# Redesigning an antibody Fv against a DUF4325 domain

The target was a DUF4325 domain-containing protein from unclassified Bdellovibrionales.

Target sequence: MIIRLVEIAGEFCTRRNMPALAEIKKILVEKLEKQEPVEISTAGVKILTPSFIDELIPDLINQYGEEKVTSLISFNPPLEGFLKEQISRGVKNRKPR

Starting Fv, numbered sequentially along each chain: VH: EVQLEQSGAELMKPGASVKISCKATGYSVTEYDTEWIKQRPGHSLEWIGEIDAEFGLLYYNEKVKGKVTFTADASSNTAYMQLSSLTSEDSAVYYCARDSKAIDYWGQGTTLTVSS VL: DIELTQSPATLSVTPGDSVSLSCRASQSVGENFHWYQQKSHESPRLLIKYASTLASGIPSRFSGSGSGTDFTLSINSVETEDFGVYFCQQFWETPLTFGGGTKLDIK

Co-folded model of the target and the binder:
Amino acid sequence: MIIRLVEIAGEFCTRRNMPALAEIKKILVEKLEKQEPVEISTAGVKILTPSFIDELIPDLINQYGEEKVTSLISFNPPLEGFLKEQISRGVKNRKPR
Amino acid sequence: EVQLEQSGAELMKPGASVKISCKATGYSVTEYDTEWIKQRPGHSLEWIGEIDAEFGLLYYNEKVKGKVTFTADASSNTAYMQLSSLTSEDSAVYYCARDSKAIDYWGQGTTLTVSS
Amino acid sequence: DIELTQSPATLSVTPGDSVSLSCRASQSVGENFHWYQQKSHESPRLLIKYASTLASGIPSRFSGSGSGTDFTLSINSVETEDFGVYFCQQFWETPLTFGGGTKLDIK
Repeated sequence: MIIRLVEIAGEFCTRRNMPALAEIKKILVEKLEKQEPVEISTAGVKILTPSFIDELIPDLINQYGEEKVTSLISFNPPLEGFLKEQISRGVKNRKPR
Repeated sequence: EVQLEQSGAELMKPGASVKISCKATGYSVTEYDTEWIKQRPGHSLEWIGEIDAEFGLLYYNEKVKGKVTFTADASSNTAYMQLSSLTSEDSAVYYCARDSKAIDYWGQGTTLTVSS
Repeated sequence: DIELTQSPATLSVTPGDSVSLSCRASQSVGENFHWYQQKSHESPRLLIKYASTLASGIPSRFSGSGSGTDFTLSINSVETEDFGVYFCQQFWETPLTFGGGTKLDIK
């Protein structure tokens, strides 16, 4: 399955569109539960912020484990630089002290 | 160690403009969004809007569109809010605040008094 | 805009009492909801994020619950430093909006 971010969240994927994030997260949860792969396409997106990624991916990693999430959920093109680092920071920020 | 320090109180006349500064310490203004919030005496908090300084994204409450302008300067680590065409309805305390996942650090507030 | 209605407007209690403050949203916000405390002459302080997660440095006597439209902030055994005004906030959609506040007063 391919999720096209631009169709759900628009050209500016930010934390201020929680309805889009909730819709995407619902799909990802369903696919993770069924162990079915999903690709997230960023085609047509002009801005994808670290806050958008932080609202979407770290909670899934905490709930399902990093191995399951990374094997079933992919980005096209792959996440690079500070967005990939935001996932790691988001996971750490959700842990107890 | 995270701190937001706002510029001091302002006494202004109707029709003037004012620029309130918000200097961040302990983080970069490009790492987190800066929120601007208004509070009139005895009233609740009113969201004015926010700036994402890294991506140049601006969100204004529709009620203040055309009155307010947000800017940020990464070299001084300072965010700014400019209010134009001041009226007595603009008299309030204005807060800047950091938004990471919630509005977790607030400036001390800047009191604006608009009187003739 | 999503309207948040807080009740009661004022709540008078004696230190040691346990209390609950209510906030109702005009439409579902899921758990995209925060609580803040503002003491007299101070800036607001974050108490609860995402409806139920205690913010850093906040005493465990504070707790939050609810999802959708109905939210509750609970204070177990109120202490003297807890008096002030409590605001709810939604971040489901822009504009971000706050409730009118509940003032917690000493009886």

All structures and effects on binding described here were computed predictions, not measurements.

## Design 1: heavy-chain D99->G

D99, in CDR-H3, formed salt bridges with target loop residues R15 and R16. The predicted effect of D99->G on binding, judged against the template (the best design so far, here the starting Fv), was a large reduction. Glycine held no stable contact, and heavy-chain K101 now lay near target R15. Removing the carboxylate probably left too much positive charge uncompensated.

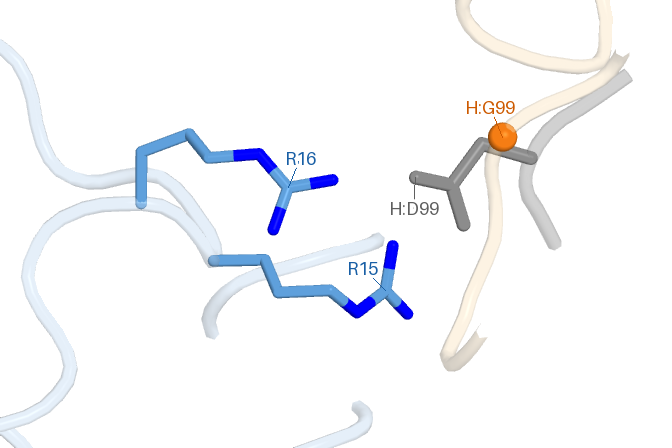
Heavy-chain D99->G beside target R15 and R16, with the old side chain gray, the new one orange and target residues blue. Throughout, dashed lines are the polar contacts of just the one model drawn; the text counts only contacts that most of the models share.

## Design 2: heavy-chain S100->T

The next CDR-H3 residue, S100, only grazed target R15. The binder bearing S100->T was predicted to perform like the template. Threonine made the same marginal contact, so its extra methyl group apparently added little.

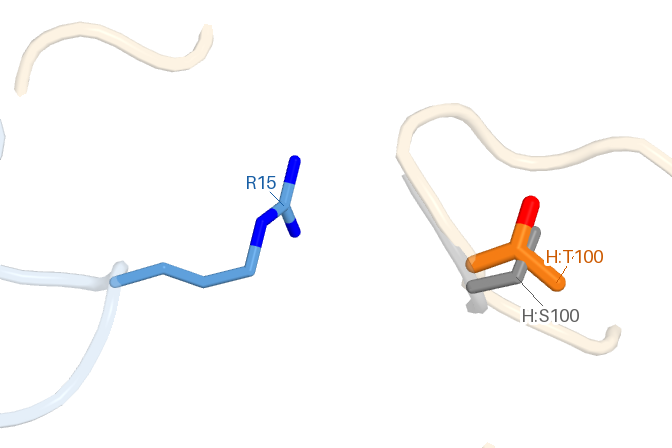
Heavy-chain S100->T beside target R15.

## Design 3: heavy-chain E54->L

E54, in CDR-H2, brushed target F82. Relative to the template, E54->L did essentially nothing to predicted binding. Leucine packed against target P50 and F82, a reasonable hydrophobic match, and heavy-chain K101 gained a salt bridge to target D59. However, heavy-chain F55 lost target P50, and heavy-chain E35 and D99 lost bridges to target R16 and R15, respectively. Gains and losses may have cancelled.

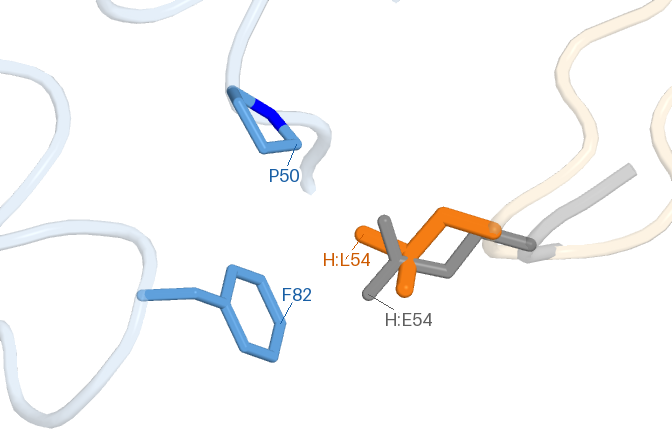
Heavy-chain E54->L beside target P50 and F82.

## Design 4: light-chain Y50->D

Y50, in CDR-L2, hydrogen-bonded to E55 on a target helix. The modelled effect of Y50->D was a reduction in binding from the template. Aspartate found no lasting partner, and the losses elsewhere included the bridge from heavy-chain K101 to target D54. A carboxylate was probably unwelcome facing the acidic patch of target D54, E55 and D59.

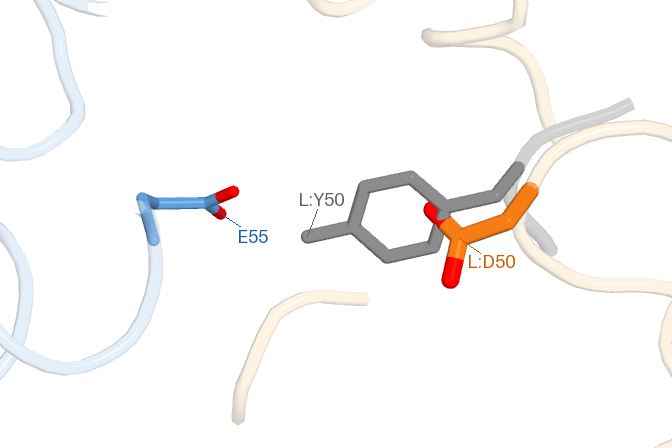
Light-chain Y50->D beside target E55.

## Design 5: heavy-chain Y59->W + light-chain N32->D

Y59, in CDR-H2, hydrogen-bonded to target T14 and lay against R16, while N32, in CDR-L1, contacted target M18. The binder bearing both replacements was predicted to underperform the template badly. It could not be placed on the target with confidence, leaving no contacts to interpret. Either the bulkier ring or the new charge could have been responsible.

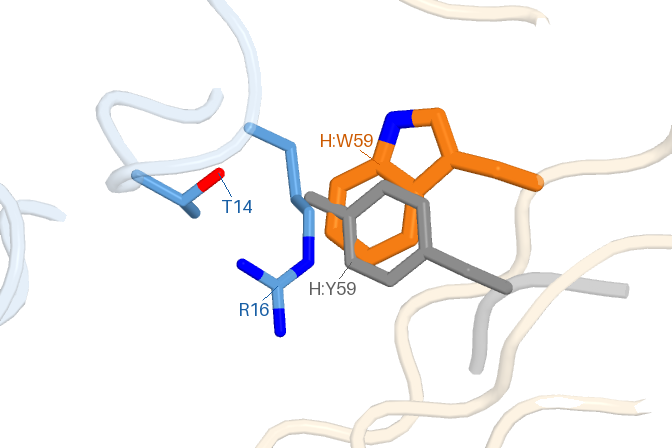
Heavy-chain Y59->W beside target T14 and R16.

## Design 6: heavy-chain Y59->H

This replacement altered only Y59, the partner of target T14 and R16. Y59->H reduced predicted binding relative to the template. Histidine still lay against R16 but lost the hydrogen bond to T14, probably because it lacked tyrosine's reach. Elsewhere, heavy-chain Y32 gained a hydrogen bond to target N93, and heavy-chain K101 switched from target D54 to D59.

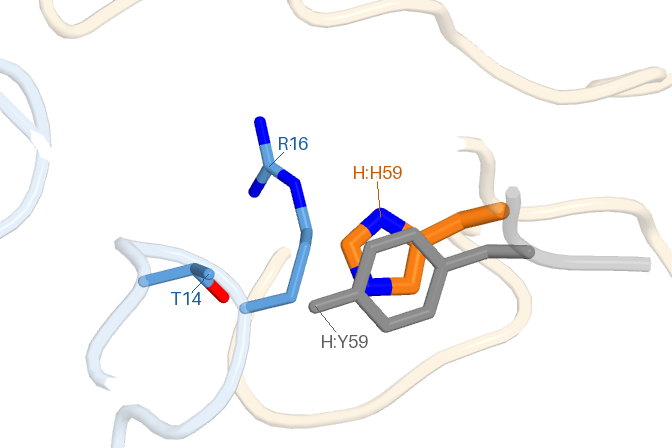
Heavy-chain Y59->H beside target T14 and R16.

## Design 7: heavy-chain D99->M + S100->G

D99 bridged target R15 and R16, and S100 lightly touched R15. The computed effect of the pair was a large drop in binding from the template. G100 made a backbone hydrogen bond to R15, but M99 only skimmed R16, which also lost heavy-chain E35 and light-chain L96. Given design 1, the missing carboxylate was the likelier cause, although the two replacements were not separated.

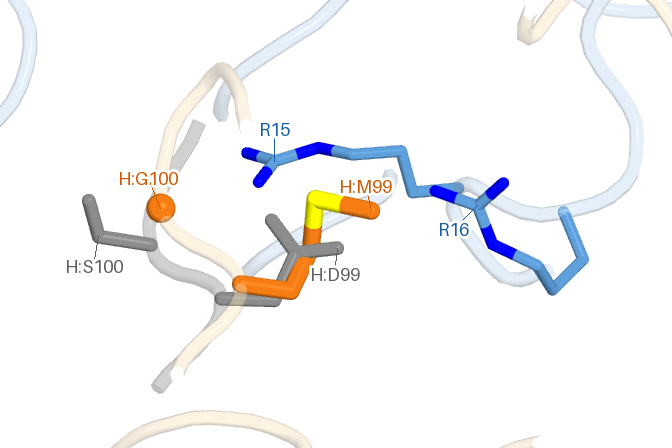
Heavy-chain D99->M + S100->G beside target R15 and R16.

## Design 8: heavy-chain D99->T + S100->K

The same two positions facing the target's arginine pair now received a hydroxyl and a positive charge. This binder was predicted to underperform the template. T99 had no persistent contact, and K100 hydrogen-bonded to target R15 through the backbone. The light chain lost contacts with target M18 and E55. Every design lacking D99 had fared worse, suggesting that the arginines needed its charge.

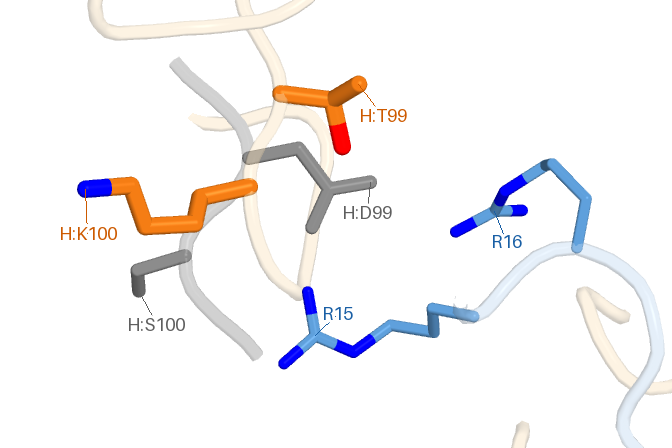
Heavy-chain D99->T + S100->K beside target R15 and R16.

## Design 9: heavy-chain K101->Q

K101, in CDR-H3, formed a salt bridge with target D54 but also sat close to target R94. K101->Q improved predicted binding over the template. Glutamine packed against R94, and light-chain S56 reached target R97, while the heavy-chain E35 bridge to target R16 dropped out. Relieving the repulsion from R94 was probably worth more than the bridge to D54. This design became the template.

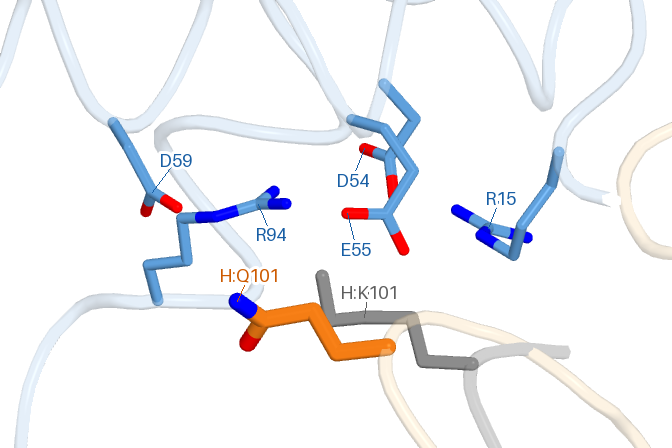
Heavy-chain K101->Q among target R15, D54, E55, D59 and R94.

## Design 10: heavy-chain Y105->H

Y105, at the end of CDR-H3, made glancing contact with R97, the target's last residue. The predicted effect of Y105->H, judged against the new template, was neutral. Neither histidine nor light-chain S56 held on to R97, so this edge of the interface seemed to matter little.

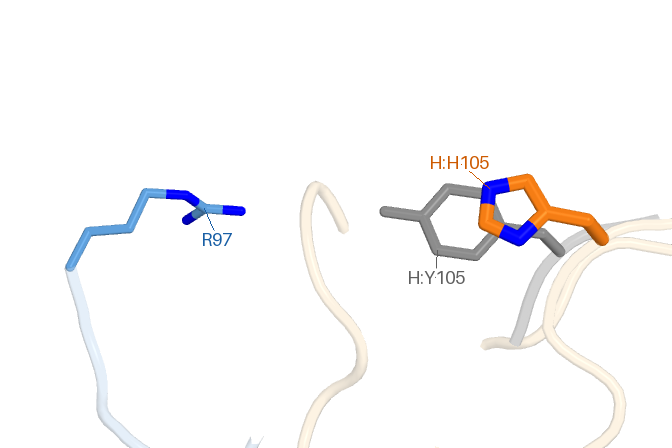
Heavy-chain Y105->H beside target R97.

## Design 11: light-chain F91->Y

F91, in CDR-L3, packed against M18 on a target helix. The binder bearing F91->Y was expected to underperform the template. Tyrosine kept M18, added target R15 and R16, and hydrogen-bonded to R16. Meanwhile, light-chain L96 lost R16 and heavy-chain S100 lost a backbone hydrogen bond to R15. The hydroxyl may have disturbed the arginines' seating, although the contacts alone did not clearly explain the decline.

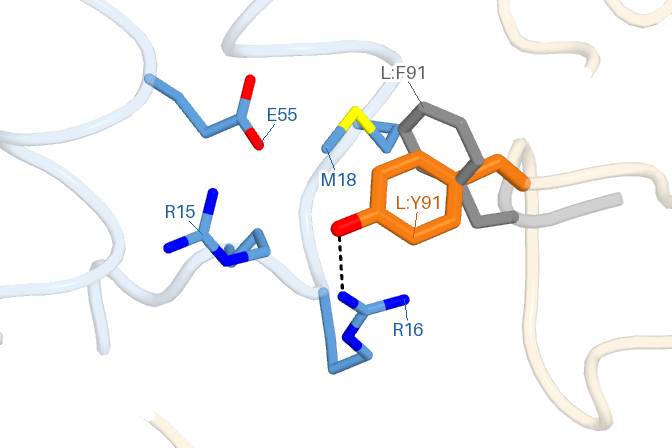
Light-chain F91->Y among target R15, R16, M18 and E55.

## Design 12: light-chain L96->R

L96, also in CDR-L3, rested against target R16. Relative to the template, L96->R reduced modelled binding. The new arginine lay near target R15, while heavy-chain D99 lost its bridge to R16 and heavy-chain Y59 its hydrogen bond to target T14. Positive charge probably disrupted a pocket suited to receiving the target's arginines.

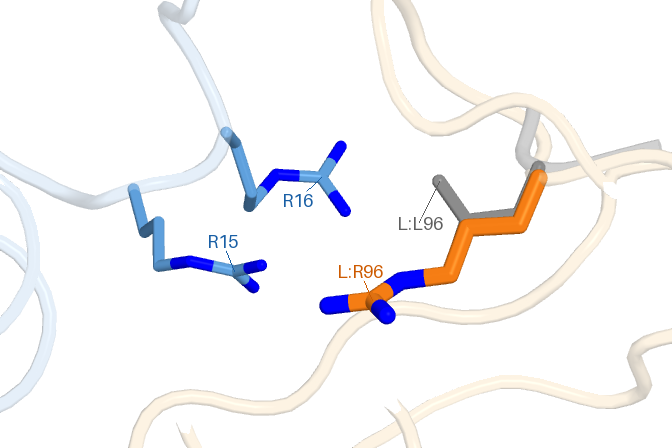
Light-chain L96->R beside target R15 and R16.

## Design 13: heavy-chain E50->R + L57->Q

In CDR-H2, E50 packed and formed a salt bridge with target R16, while L57 touched target I47. The predicted effect of the pair was a large reduction in binding from the template. No reliable binding arrangement emerged. Charge reversal beside R16 was the obvious suspect, but the loss of a hydrophobic partner for I47 could also have contributed.

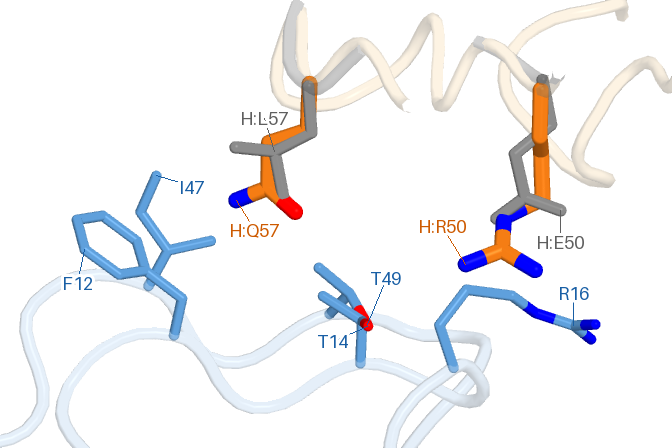
Heavy-chain E50->R + L57->Q, superimposed on the template's pose, with target F12, T14, R16, I47 and T49.

## Design 14: heavy-chain E31->D + S100->N

In the template, E31 of CDR-H1 packed and formed a salt bridge with target R89, and S100 made a backbone hydrogen bond to target R15. The binder bearing both replacements was predicted to match the template. The shorter D31 kept the packing without the bridge, and N100 only brushed target D54 and N93. Both lost bonds may have been dispensable, unless compensating effects hid their value.

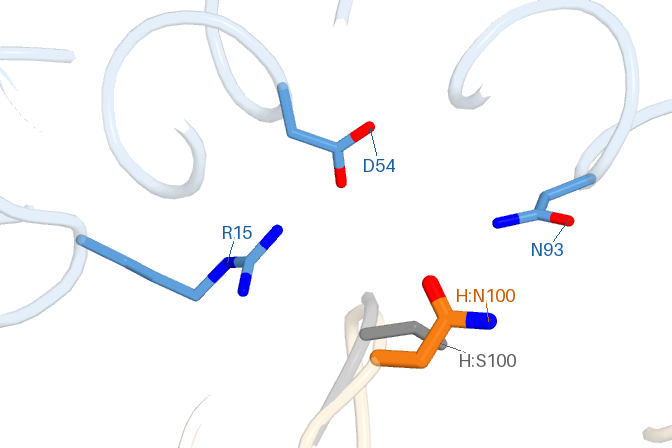
Heavy-chain S100->N among target R15, D54 and N93.

## Design 15: heavy-chain Q101->Y

Q101 lay against R94 on a target helix. Q101->Y lowered predicted binding relative to the template. Tyrosine hydrogen-bonded to target D54 and N93 and packed against both and R94, but heavy-chain F55 lost target F82. The larger ring may have shifted the Fv, though the richer local contacts offered no clear explanation.

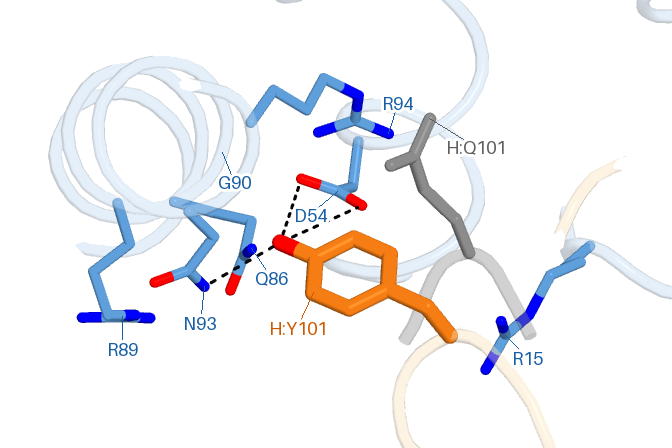
Heavy-chain Q101->Y among target R15, D54, Q86, R89, G90, N93 and R94.

## Design 16: heavy-chain S100->D

S100 still made its backbone hydrogen bond to target R15. The computed effect of S100->D, judged against the template, was an improvement in binding. Aspartate had no stable contact of its own, and heavy-chain Q101 lost target R94. However, heavy-chain E35 regained its bridge to target R16, and light-chain N32 and Y50 packed against target M18 and E55, respectively. Since threonine and asparagine (the latter alongside E31->D) had brought no gain, longer-range attraction to the target's arginines was a plausible reason. The replacement joined Q101 in the template.

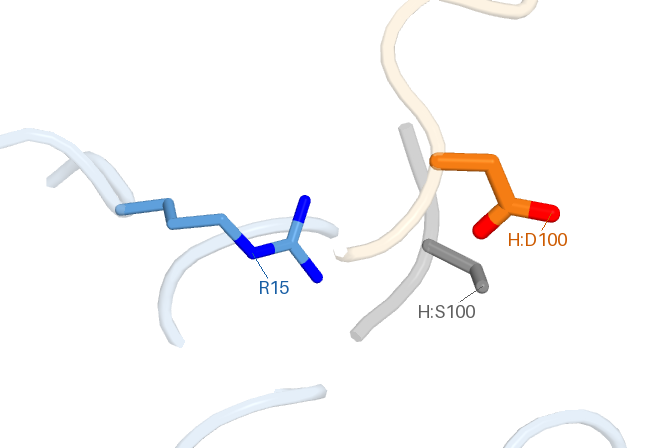
Heavy-chain S100->D beside target R15.

## Design 17: light-chain T94->I

T94, in CDR-L3, packed against target R16. The binder bearing T94->I was predicted to perform like the template. Isoleucine preserved the contact, suggesting that a branched side chain sufficed with or without a hydroxyl.

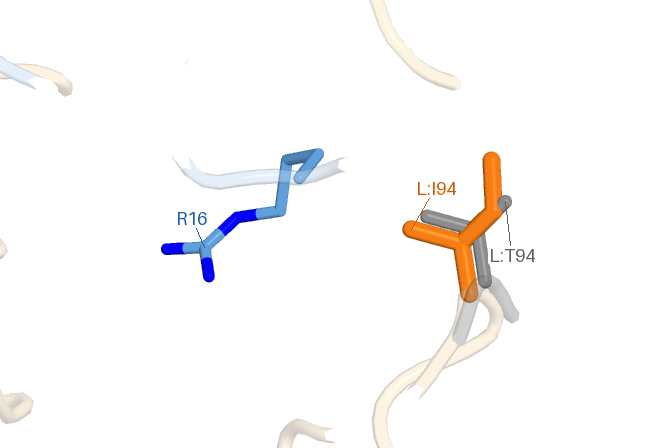
Light-chain T94->I beside target R16.

## Design 18: heavy-chain F55->V + light-chain Y50->K

F55, in CDR-H2, covered target I47, T49, P50 and F82, while Y50 packed against and hydrogen-bonded to target E55. Together, the replacements improved predicted binding over the template. Valine retained I47 and F82, and lysine formed salt bridges with target E55 and D59 despite the nearby R94. Heavy-chain E31 and Y32 engaged target R89, while heavy-chain L57 lost I47. A lysine suited to the acidic patch would fit the opposite result with aspartate in design 4, but neither replacement was tested alone. Both were kept.

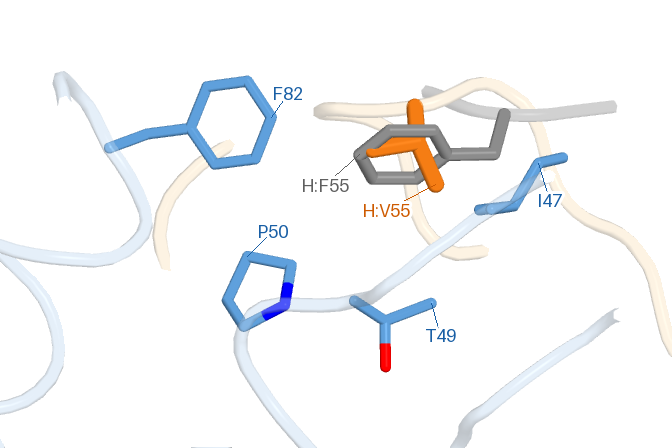
Heavy-chain F55->V beside target I47, T49, P50 and F82.

## The best design

Design 18 was the best overall, combining heavy-chain F55->V + S100->D + K101->Q with light-chain Y50->K. It was predicted to bind far better than the starting Fv, with a confidently modelled interface.

Final sequence: VH: EVQLEQSGAELMKPGASVKISCKATGYSVTEYDTEWIKQRPGHSLEWIGEIDAEVGLLYYNEKVKGKVTFTADASSNTAYMQLSSLTSEDSAVYYCARDDQAIDYWGQGTTLTVSS VL: DIELTQSPATLSVTPGDSVSLSCRASQSVGENFHWYQQKSHESPRLLIKKASTLASGIPSRFSGSGSGTDFTLSINSVETEDFGVYFCQQFWETPLTFGGGTKLDIK

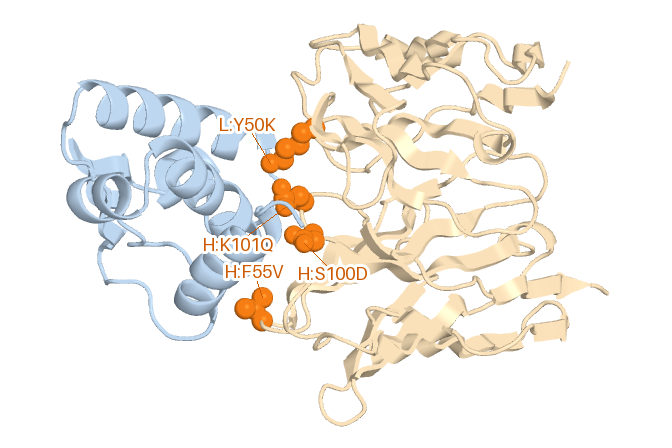
The final complex, with the target pale blue, the binder pale orange and side chains that differ from the start as orange spheres.

## What the target wanted

Above all, the predictions favored an acidic pocket for target R15 and R16. Heavy-chain D99 bridged both, and heavy-chain E35 and E50 added bridges to R16. Uncharged side chains at light-chain 94 and 96 lined the pocket, along with heavy-chain Y59, which also reached target T14. Aspartate was preferred at heavy-chain 100, where it finally hydrogen-bonded to target N93 despite lying near D54.

Around this core, light-chain F91 and W92 supplied aromatic packing for target M18, and valine at heavy-chain 55 was enough to contact target I47 and F82. The mixed charges of target D54 and R94 favored neutral glutamine at heavy-chain 101 over lysine or tyrosine. Target E55 and D59 appeared to suit lysine at light-chain 50, with the caveat that it arrived alongside another replacement.

The predictions argued against removing heavy-chain D99, shortening heavy-chain Y59, putting positive charge into the arginine pocket, or facing target E55 with an acid. They also disfavored tyrosine at light-chain 91 and heavy-chain 101, where extra hydrogen bonds came with weaker predicted binding.